Scientist: The target is an archaeal PIN domain-containing protein: MPVLDTVVLFGAVDPKDAAHDKSKRFLARLAEPDYYLASFALLEFDIVMKSRGFSYKQRMLQHALLAKDYPPSTVKVRALSPTVLYLSDKIEGEEGTDYFDAGVAAEAKVLDGKVVSTDKVFDKLKGLKRIW

The starting minibinder is: GEAERAREARFRREQRERGVRFVEEADRDGSSEFRGFFTEADVEELVEAWIRFLLPANPAFRRSRYR

Here is the predicted structure of the unmutated complex.
């Protein structure tokens, strides 16, 4: 039950990214019953855009384009829960990862621990398997 | 270089075409939740924002800085 990390969203936007084609292929797999997009990945995507000077309307349009390409009928994002956040805080504190990496890791660990990412930080976290 | 400018121009054209098509389709669909919210100017602004963010002279900066 692989969970897609933020880098898949950024990779899919940039055709010059070495990960572009593979990122688009993983996003297309969200139509499969066992593939999920991390809620923390969506939040990080929006917050990074905001921090880099994207206006609220530019961010709205980007998310509308994503909803068109990956509609809710085919894209599965698990709702956050106190259980996921408890585990995320534990990972961040005990394993010293950044906030969003801990969040994505927690979303994967409540499933079967599989994360789709180019980021090797997930190789260092307990109970995770990085897919790429 | 010249190849890099060509890739930027292709990115700009492709993203603009995708965005304009989306806006036009949403405006034609009377049940679309996006009808009337976006214009072609909004598409242009989003594309330029992505170019400023994604296409710097140092691609490694892009990956390290969005975290």
């Amino acid at each position: 039950m692989p969970v897609l990390d933020t880098v898949v969203l950024f990779g899919a936007v940039d055709p010059k990214d070495a990960a572009h084609d593979k990122s688009k292929r993983f996003l297309a797999r969200l139509a499969e019953p066992d593939y999920y997009l991390a809620s923390f990945a969506l939040l990080e995507f929006d917050i990074v855009m905001k921090s880099r000077g994207f206006s609220y309307k530019q961010r709205m349009l980007q998310h509308a384009l994503l909803a068109k390409d990956y509609p809710p009928s085919t894209v599965k994002v698990r709702a956050l829960s106190p259980t996921v956040l408890y585990l995320s805080d534990k990972i961040e504190g005990e394993e010293g990862t950044d906030y969003f990496d801990a969040g994505v890791a927690a979303e994967a660990k409540v499933l079967d621990g599989k994360v789709v990412s180019t980021d090797k930080v997930f190789d260092k976290l307990k109970g995770l398997k990085r897919i790429w | 270089g010249e190849a890099e400018r060509a890739r930027e121009a292709r990115f700009r054209r492709e993203q603009r075409e995708r965005g304009v098509r989306f806006v036009e389709e949403a405006d034609r669909d009377g049940s679309s939740e996006f009808r009337g919210f976006f214009t072609e100017a909004d598409v242009e602004e989003l594309v330029e924002a992505w170019i400023r963010f994604l296409l710097p002279a140092n691609p490694a900066f892009r990956r390290s800085r969005y975290r």

All structures and binding outcomes here come from computation, not measurement.

The first round is F38Y in the binder. What happens?

Colleague: Loop residue Phe38 lies against target Lys57, Met60, Leu61 and Ala64. Tyrosine is predicted to weaken binding, and no reliable pose emerges. Its hydroxyl may suit this largely nonpolar patch poorly. The starting design remains the template, the best so far, on which each round builds.

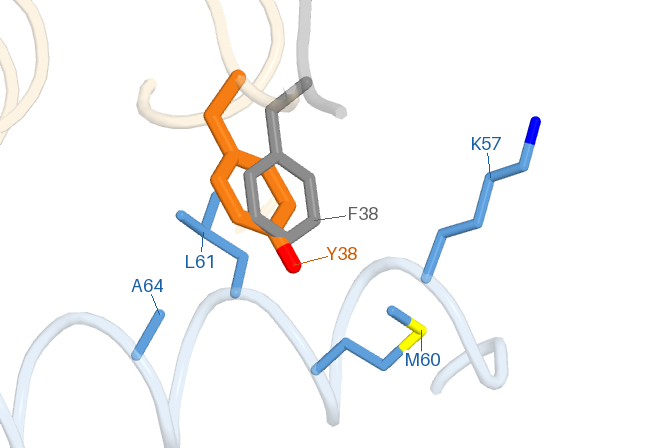
F38Y, with the old side chain gray, the new one orange, and target Lys57, Met60, Leu61 and Ala64 blue. Dashes in these pictures mark polar contacts in a single prediction; a bond that most other predictions lack is treated as absent in the text.

Scientist: What about F34L+W50I?

Colleague: Loop residue Phe34 touches target Ala64. Trp50, in helix 2, sits among target Phe10, Val13, Phe45, Met49 and Phe54 and hydrogen-bonds to Gln62. The pair is expected to hurt greatly, leaving no dependable pose. Isoleucine probably cannot fill that pocket, though neither substitution is isolated.

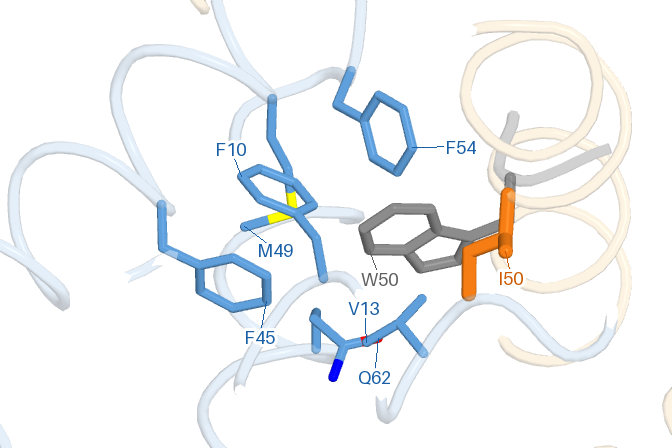
W50I amid target Phe10, Val13, Phe45, Met49, Phe54 and Gln62.

Scientist: And R18L+Y66V?

Colleague: Arg18, in helix 1, contacts target Leu65 and forms a salt bridge with Asp69, while loop residue Tyr66 grazes target Glu44 and Val48. Predicted binding is about unchanged, so the template stays. Leu18 makes no lasting contact, Val66 brushes Val48, and binder Arg7 leaves target Lys16. The salt bridge seems dispensable.

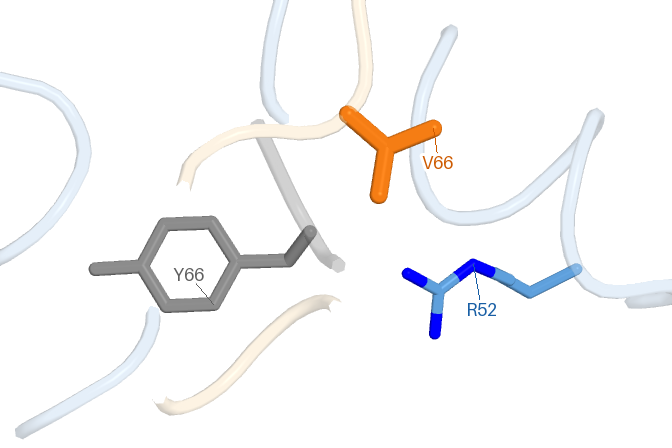
Y66V near target Arg52, with the old binder overlaid on the new pose.

Scientist: What does R62K do?

Colleague: Arg62 sits in a binder loop with no steady target contact. The substitution is computed to be neutral. Lysine finds no partner either, which probably explains it.

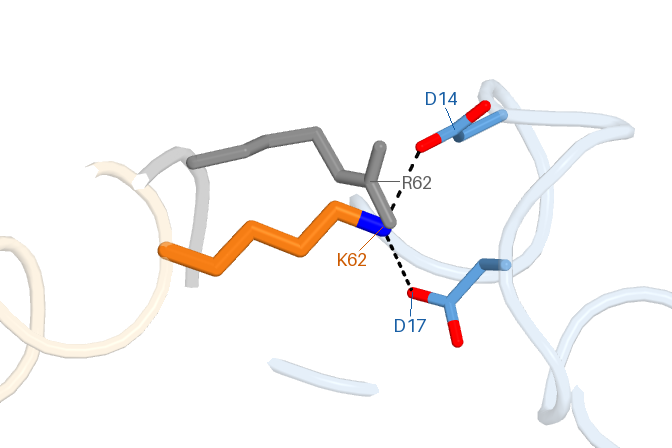
R62K with target Asp14 and Asp17.

Scientist: And Y66V alone?

Colleague: Replacing the tyrosine that skims target Glu44 and Val48 is expected to make little difference. Valine rests more fully on Val48, apparently without benefit.

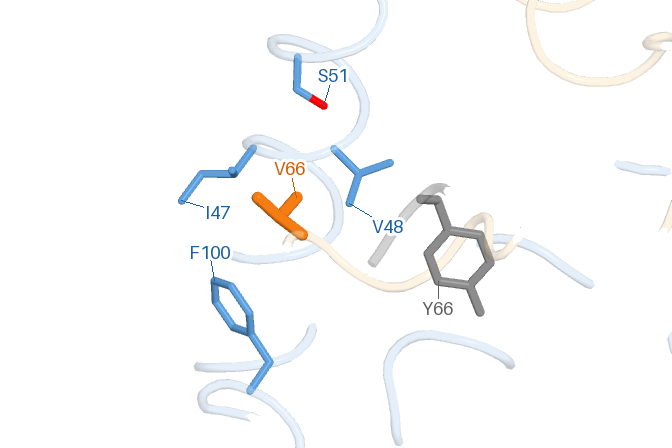
Y66V in overlay, with target Ile47, Val48, Ser51 and Phe100.

Scientist: How does L46I+R63E fare?

Colleague: Leu46, in helix 2, nestles among target Phe54, Gln58, Leu61 and Gln62, while loop residue Arg63 has no stable contact. This is a poorer predicted binder, with an uncertain pose. Isoleucine branches nearer the backbone and may fit badly, but the charge reversal could contribute.

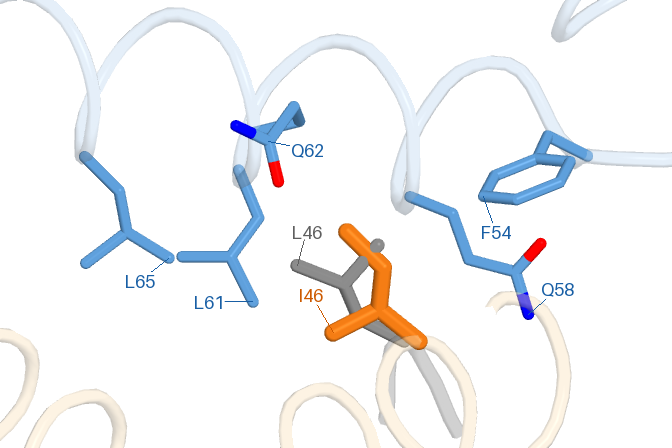
L46I with target Phe54, Gln58, Leu61, Gln62 and Leu65.

Scientist: What about F38V?

Colleague: This removes the ring lying across target Lys57, Met60, Leu61 and Ala64. It is predicted to weaken binding sharply, and the binder cannot be placed reliably. Valine is probably too short to cover the patch.

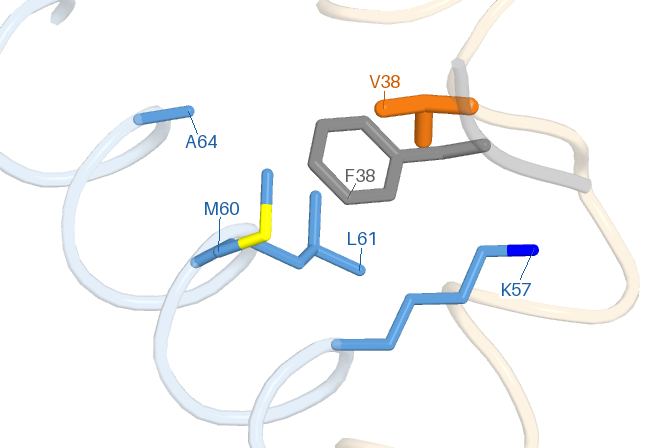
F38V with target Lys57, Met60, Leu61 and Ala64.

Scientist: And R62D?

Colleague: Reversing the charge of the binder's unengaged Arg62 leaves predicted binding about level. Aspartate also lacks a steady partner. Elsewhere, binder Glu45 gains packing and a backbone hydrogen bond with target Gln58, and binder Phe61 meets target Phe10, yet these bring no evident advantage.

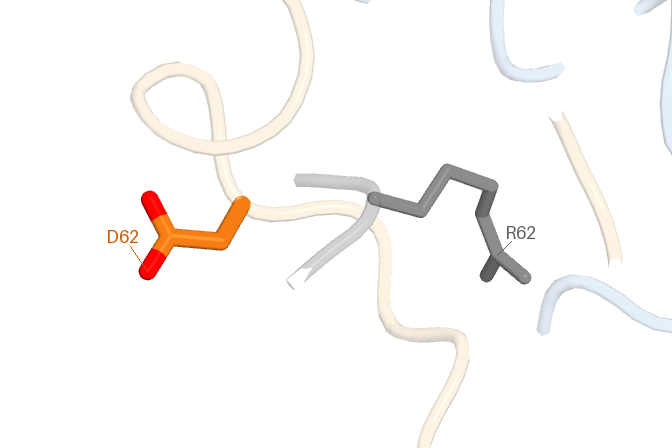
R62D in overlay, with no target residue near enough to draw.

Scientist: What happens with L46A?

Colleague: Trimming the leucine that touches target Phe54, Gln58, Leu61 and Gln62 is computed to be unfavorable. No trustworthy pose results, and alanine probably leaves a gap.

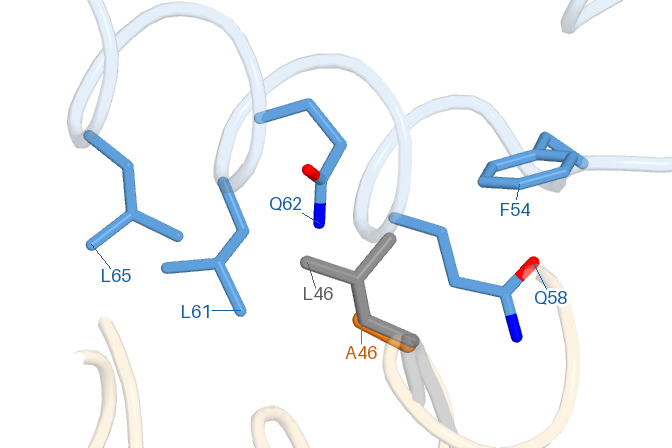
L46A with target Phe54, Gln58, Leu61, Gln62 and Leu65.

Scientist: And E45A+L55F?

Colleague: Glu45, in helix 2, only grazes target Gln58, as loop residue Leu55 does target Lys16. The pair is predicted to strengthen binding greatly and becomes the template. Ala45 packs against Gln58 with a backbone hydrogen bond, and Phe55 rests on Lys16. Binder Arg7 also reaches target Pro15, and binder Leu54 gains a backbone hydrogen bond to Lys16. Closer seating at both sites may explain it, but the credit cannot be divided.

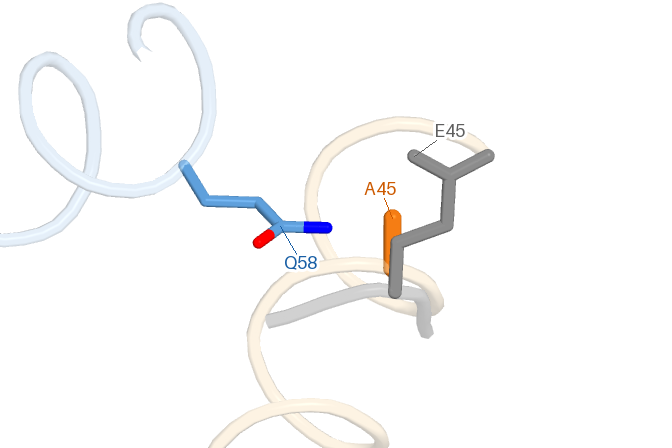
E45A beside target Gln58.

Scientist: What does F37V do?

Colleague: In this template, loop residue Phe37 leans on target Lys57 and Met60. Valine is expected to help, and it is carried forward. The packing gives way to a backbone hydrogen bond with Lys57, perhaps because a smaller side chain lets the loop settle closer.

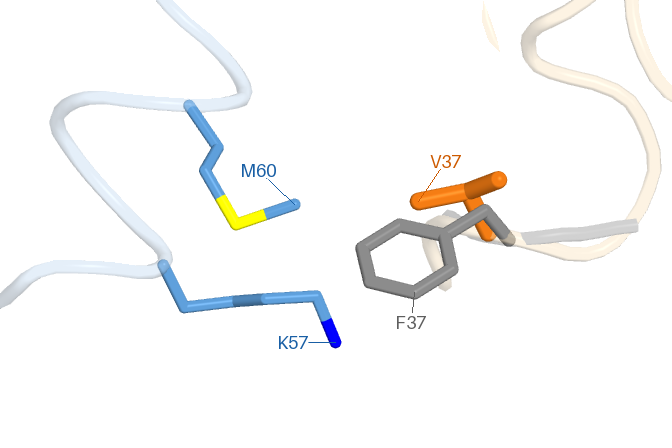
F37V beside target Lys57 and Met60.

Scientist: How about D42N+L46R?

Colleague: Asp42, in helix 2, forms a salt bridge with target Lys57, and Leu46 contacts target Phe54, Gln58, Leu61 and Gln62. The variant is a far poorer predicted binder, without a credible pose. Losing an ion pair and burying a charge could both be costly.

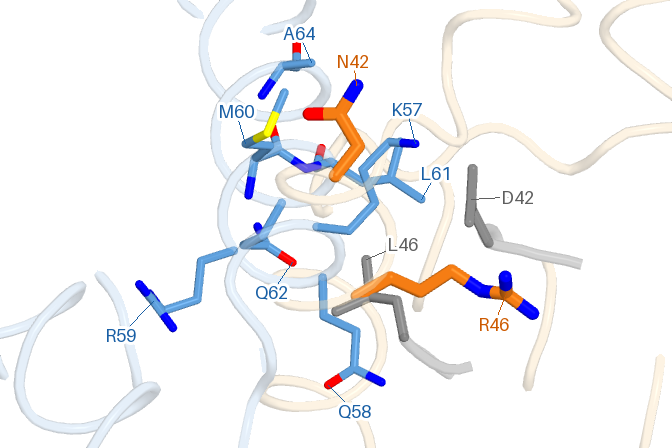
D42N+L46R overlaid on the earlier pose, with target residues including Lys57, Gln58 and Leu61.

Scientist: And F38V on the current template?

Colleague: Phe38 still covers target Lys57, Met60, Leu61 and Ala64. Valine is again expected to hurt badly, with no reliable pose. Unlike its neighbor at binder position 37, this ring appears essential.

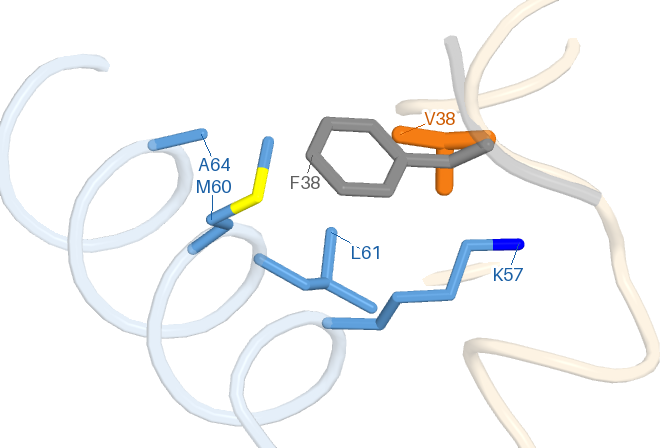
F38V against target Lys57, Met60, Leu61 and Ala64.

Scientist: What about E4W+W50D?

Colleague: Glu4, in helix 1, touches target Lys16, and Trp50 fills the pocket around target Phe10, Phe45 and Met49. Together they are computed to be highly unfavorable, and the pose is unresolved. A small charged residue in that oily pocket is the likelier cause, although Trp4 may share the blame.

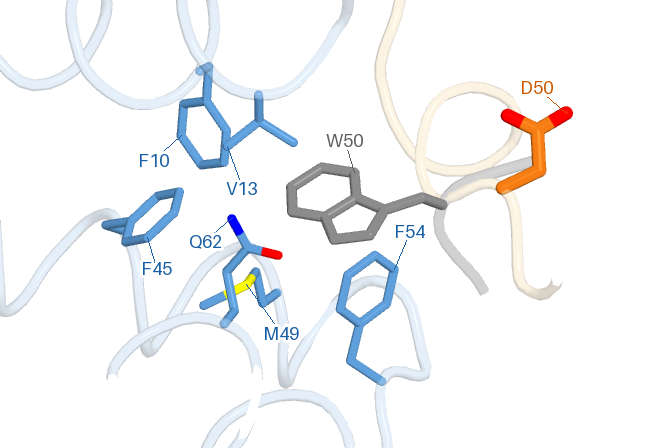
W50D amid target Phe10, Val13, Phe45, Met49, Phe54 and Gln62.

Scientist: And R18V+L54K?

Colleague: Arg18 engages target Leu65 and Asp69. Leu54, in helix 2, touches target Asp14 and has its backbone hydrogen bond to Lys16. The pair is predicted to weaken binding greatly. Val18 scarcely reaches Leu65, while Lys54 forms salt bridges with target Asp14 and Asp17. Binder Phe11 and Gln15 gain contacts, but binder Phe55 loses Lys16. The new ion pairs may not repay the lost nonpolar packing.

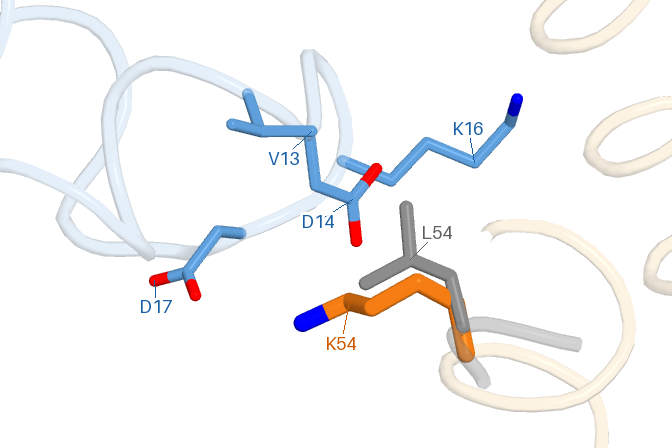
L54K with target Val13, Asp14, Lys16 and Asp17.

Scientist: How does E4L+A45L fare?

Colleague: Glu4 rests on target Lys16, and Ala45 on target Gln58. The pair is expected neither to help nor to hurt, so the template stays. Both leucines keep those contacts, including the backbone hydrogen bond to Gln58, suggesting tolerant positions.

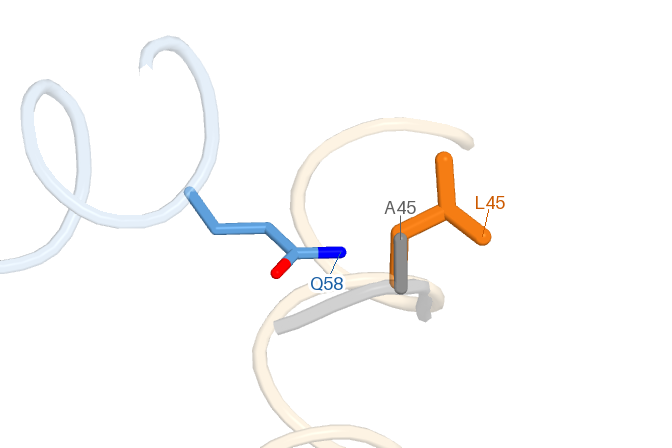
A45L beside target Gln58.

Scientist: What about F22W+A49V?

Colleague: Phe22, in helix 1, meets target Leu61, Ala64, Leu65 and Lys68, and Ala49, in helix 2, meets target Phe54. The result is a poorer predicted binder. Both keep their partners and Val49 adds target Gln58, but binder Val37, Val43 and Ala45 lose interactions with target Lys57, Leu61 and Gln58, respectively. Extra bulk may push the surfaces apart.

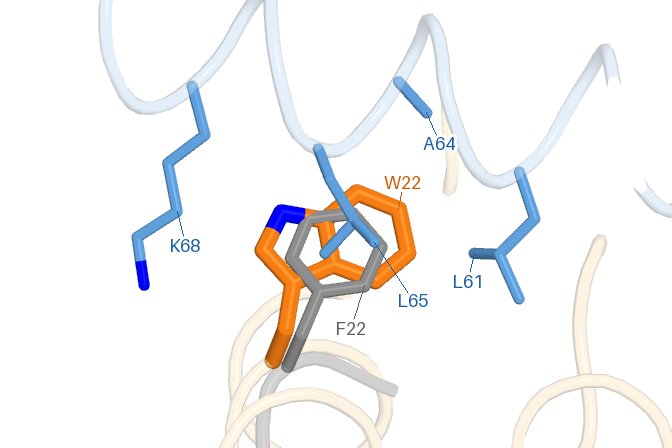
F22W with target Leu61, Ala64, Leu65 and Lys68.

Scientist: And L54H?

Colleague: Leu54 lies against target Asp14, with a backbone hydrogen bond to Lys16. Histidine is computed to be strongly unfavorable, giving no dependable pose. As with the lysine variant, a polar side chain seems a poor replacement for leucine.

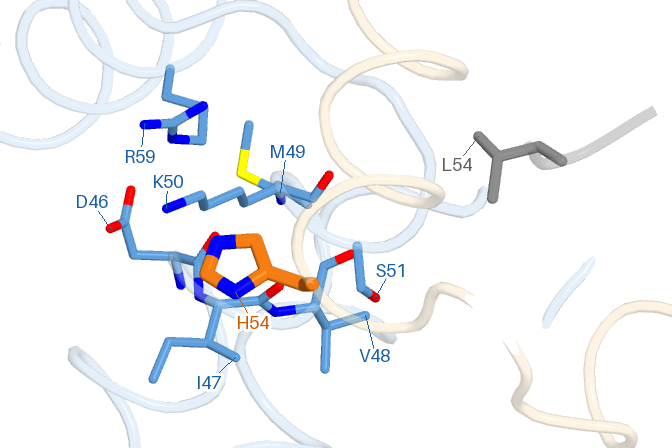
L54H overlaid on the earlier pose, with target Asp46 through Ser51 and Arg59.

Scientist: What does R7L+F61E do?

Colleague: Arg7, in helix 1, contacts target Lys16, and loop residue Phe61 brushes target Arg52. The pair is predicted to strengthen binding and is kept. Leu7 still touches Lys16, and Glu61 only skims Arg52, so contacts do not explain the gain. Less positive charge near these basic residues might, through either substitution.

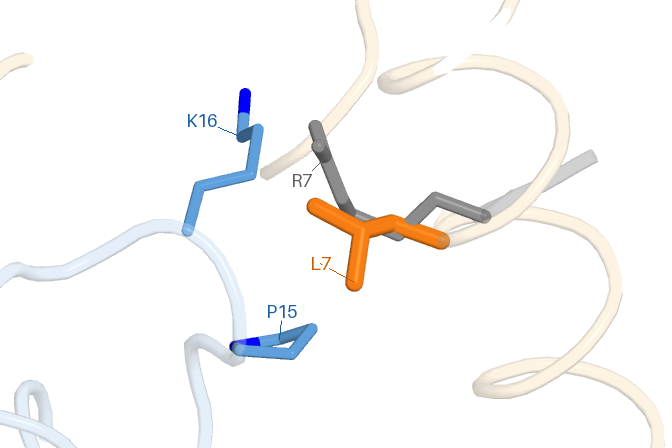
R7L beside target Pro15 and Lys16.

Scientist: Which design is best overall?

Colleague: The one carrying R7L+F37V+E45A+L55F+F61E, a far better predicted binder than the start, with a confidently modelled interface: GEAERALEARFRREQRERGVRFVEEADRDGSSEFRGVFTEADVEALVEAWIRFLFPANPAERRSRYR

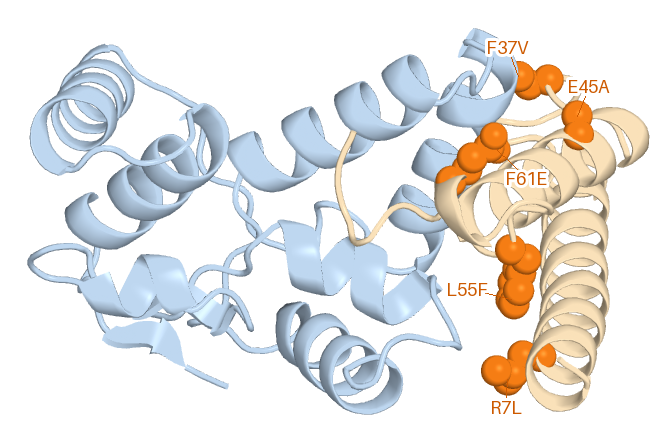
The final complex, with the target pale blue, the binder pale orange, and side chains differing from the start as orange spheres.

Scientist: What does this target want from a binder?

Colleague: The predictions favor a closely fitted nonpolar core. That means binder Trp50 in the pocket lined by target Phe10, Phe45, Met49 and Phe54, binder Leu46 beside it, and binder Phe38 across target Lys57, Met60, Leu61 and Ala64. Binder Phe22 and Phe53 extend this surface, though Phe53 is never varied. At the target's Asp14 to Lys16 loop, leucine is favored at binder position 54.

Around that core, the predictions favor binder Val37, Ala45 together with Phe55, and Leu7 together with Glu61. Binder positions 62 and 66 look tolerant. They disfavor shrinking core side chains, making them polar or charged, and enlarging positions 22 and 49 together. Added salt bridges alone are no assurance of better predicted binding.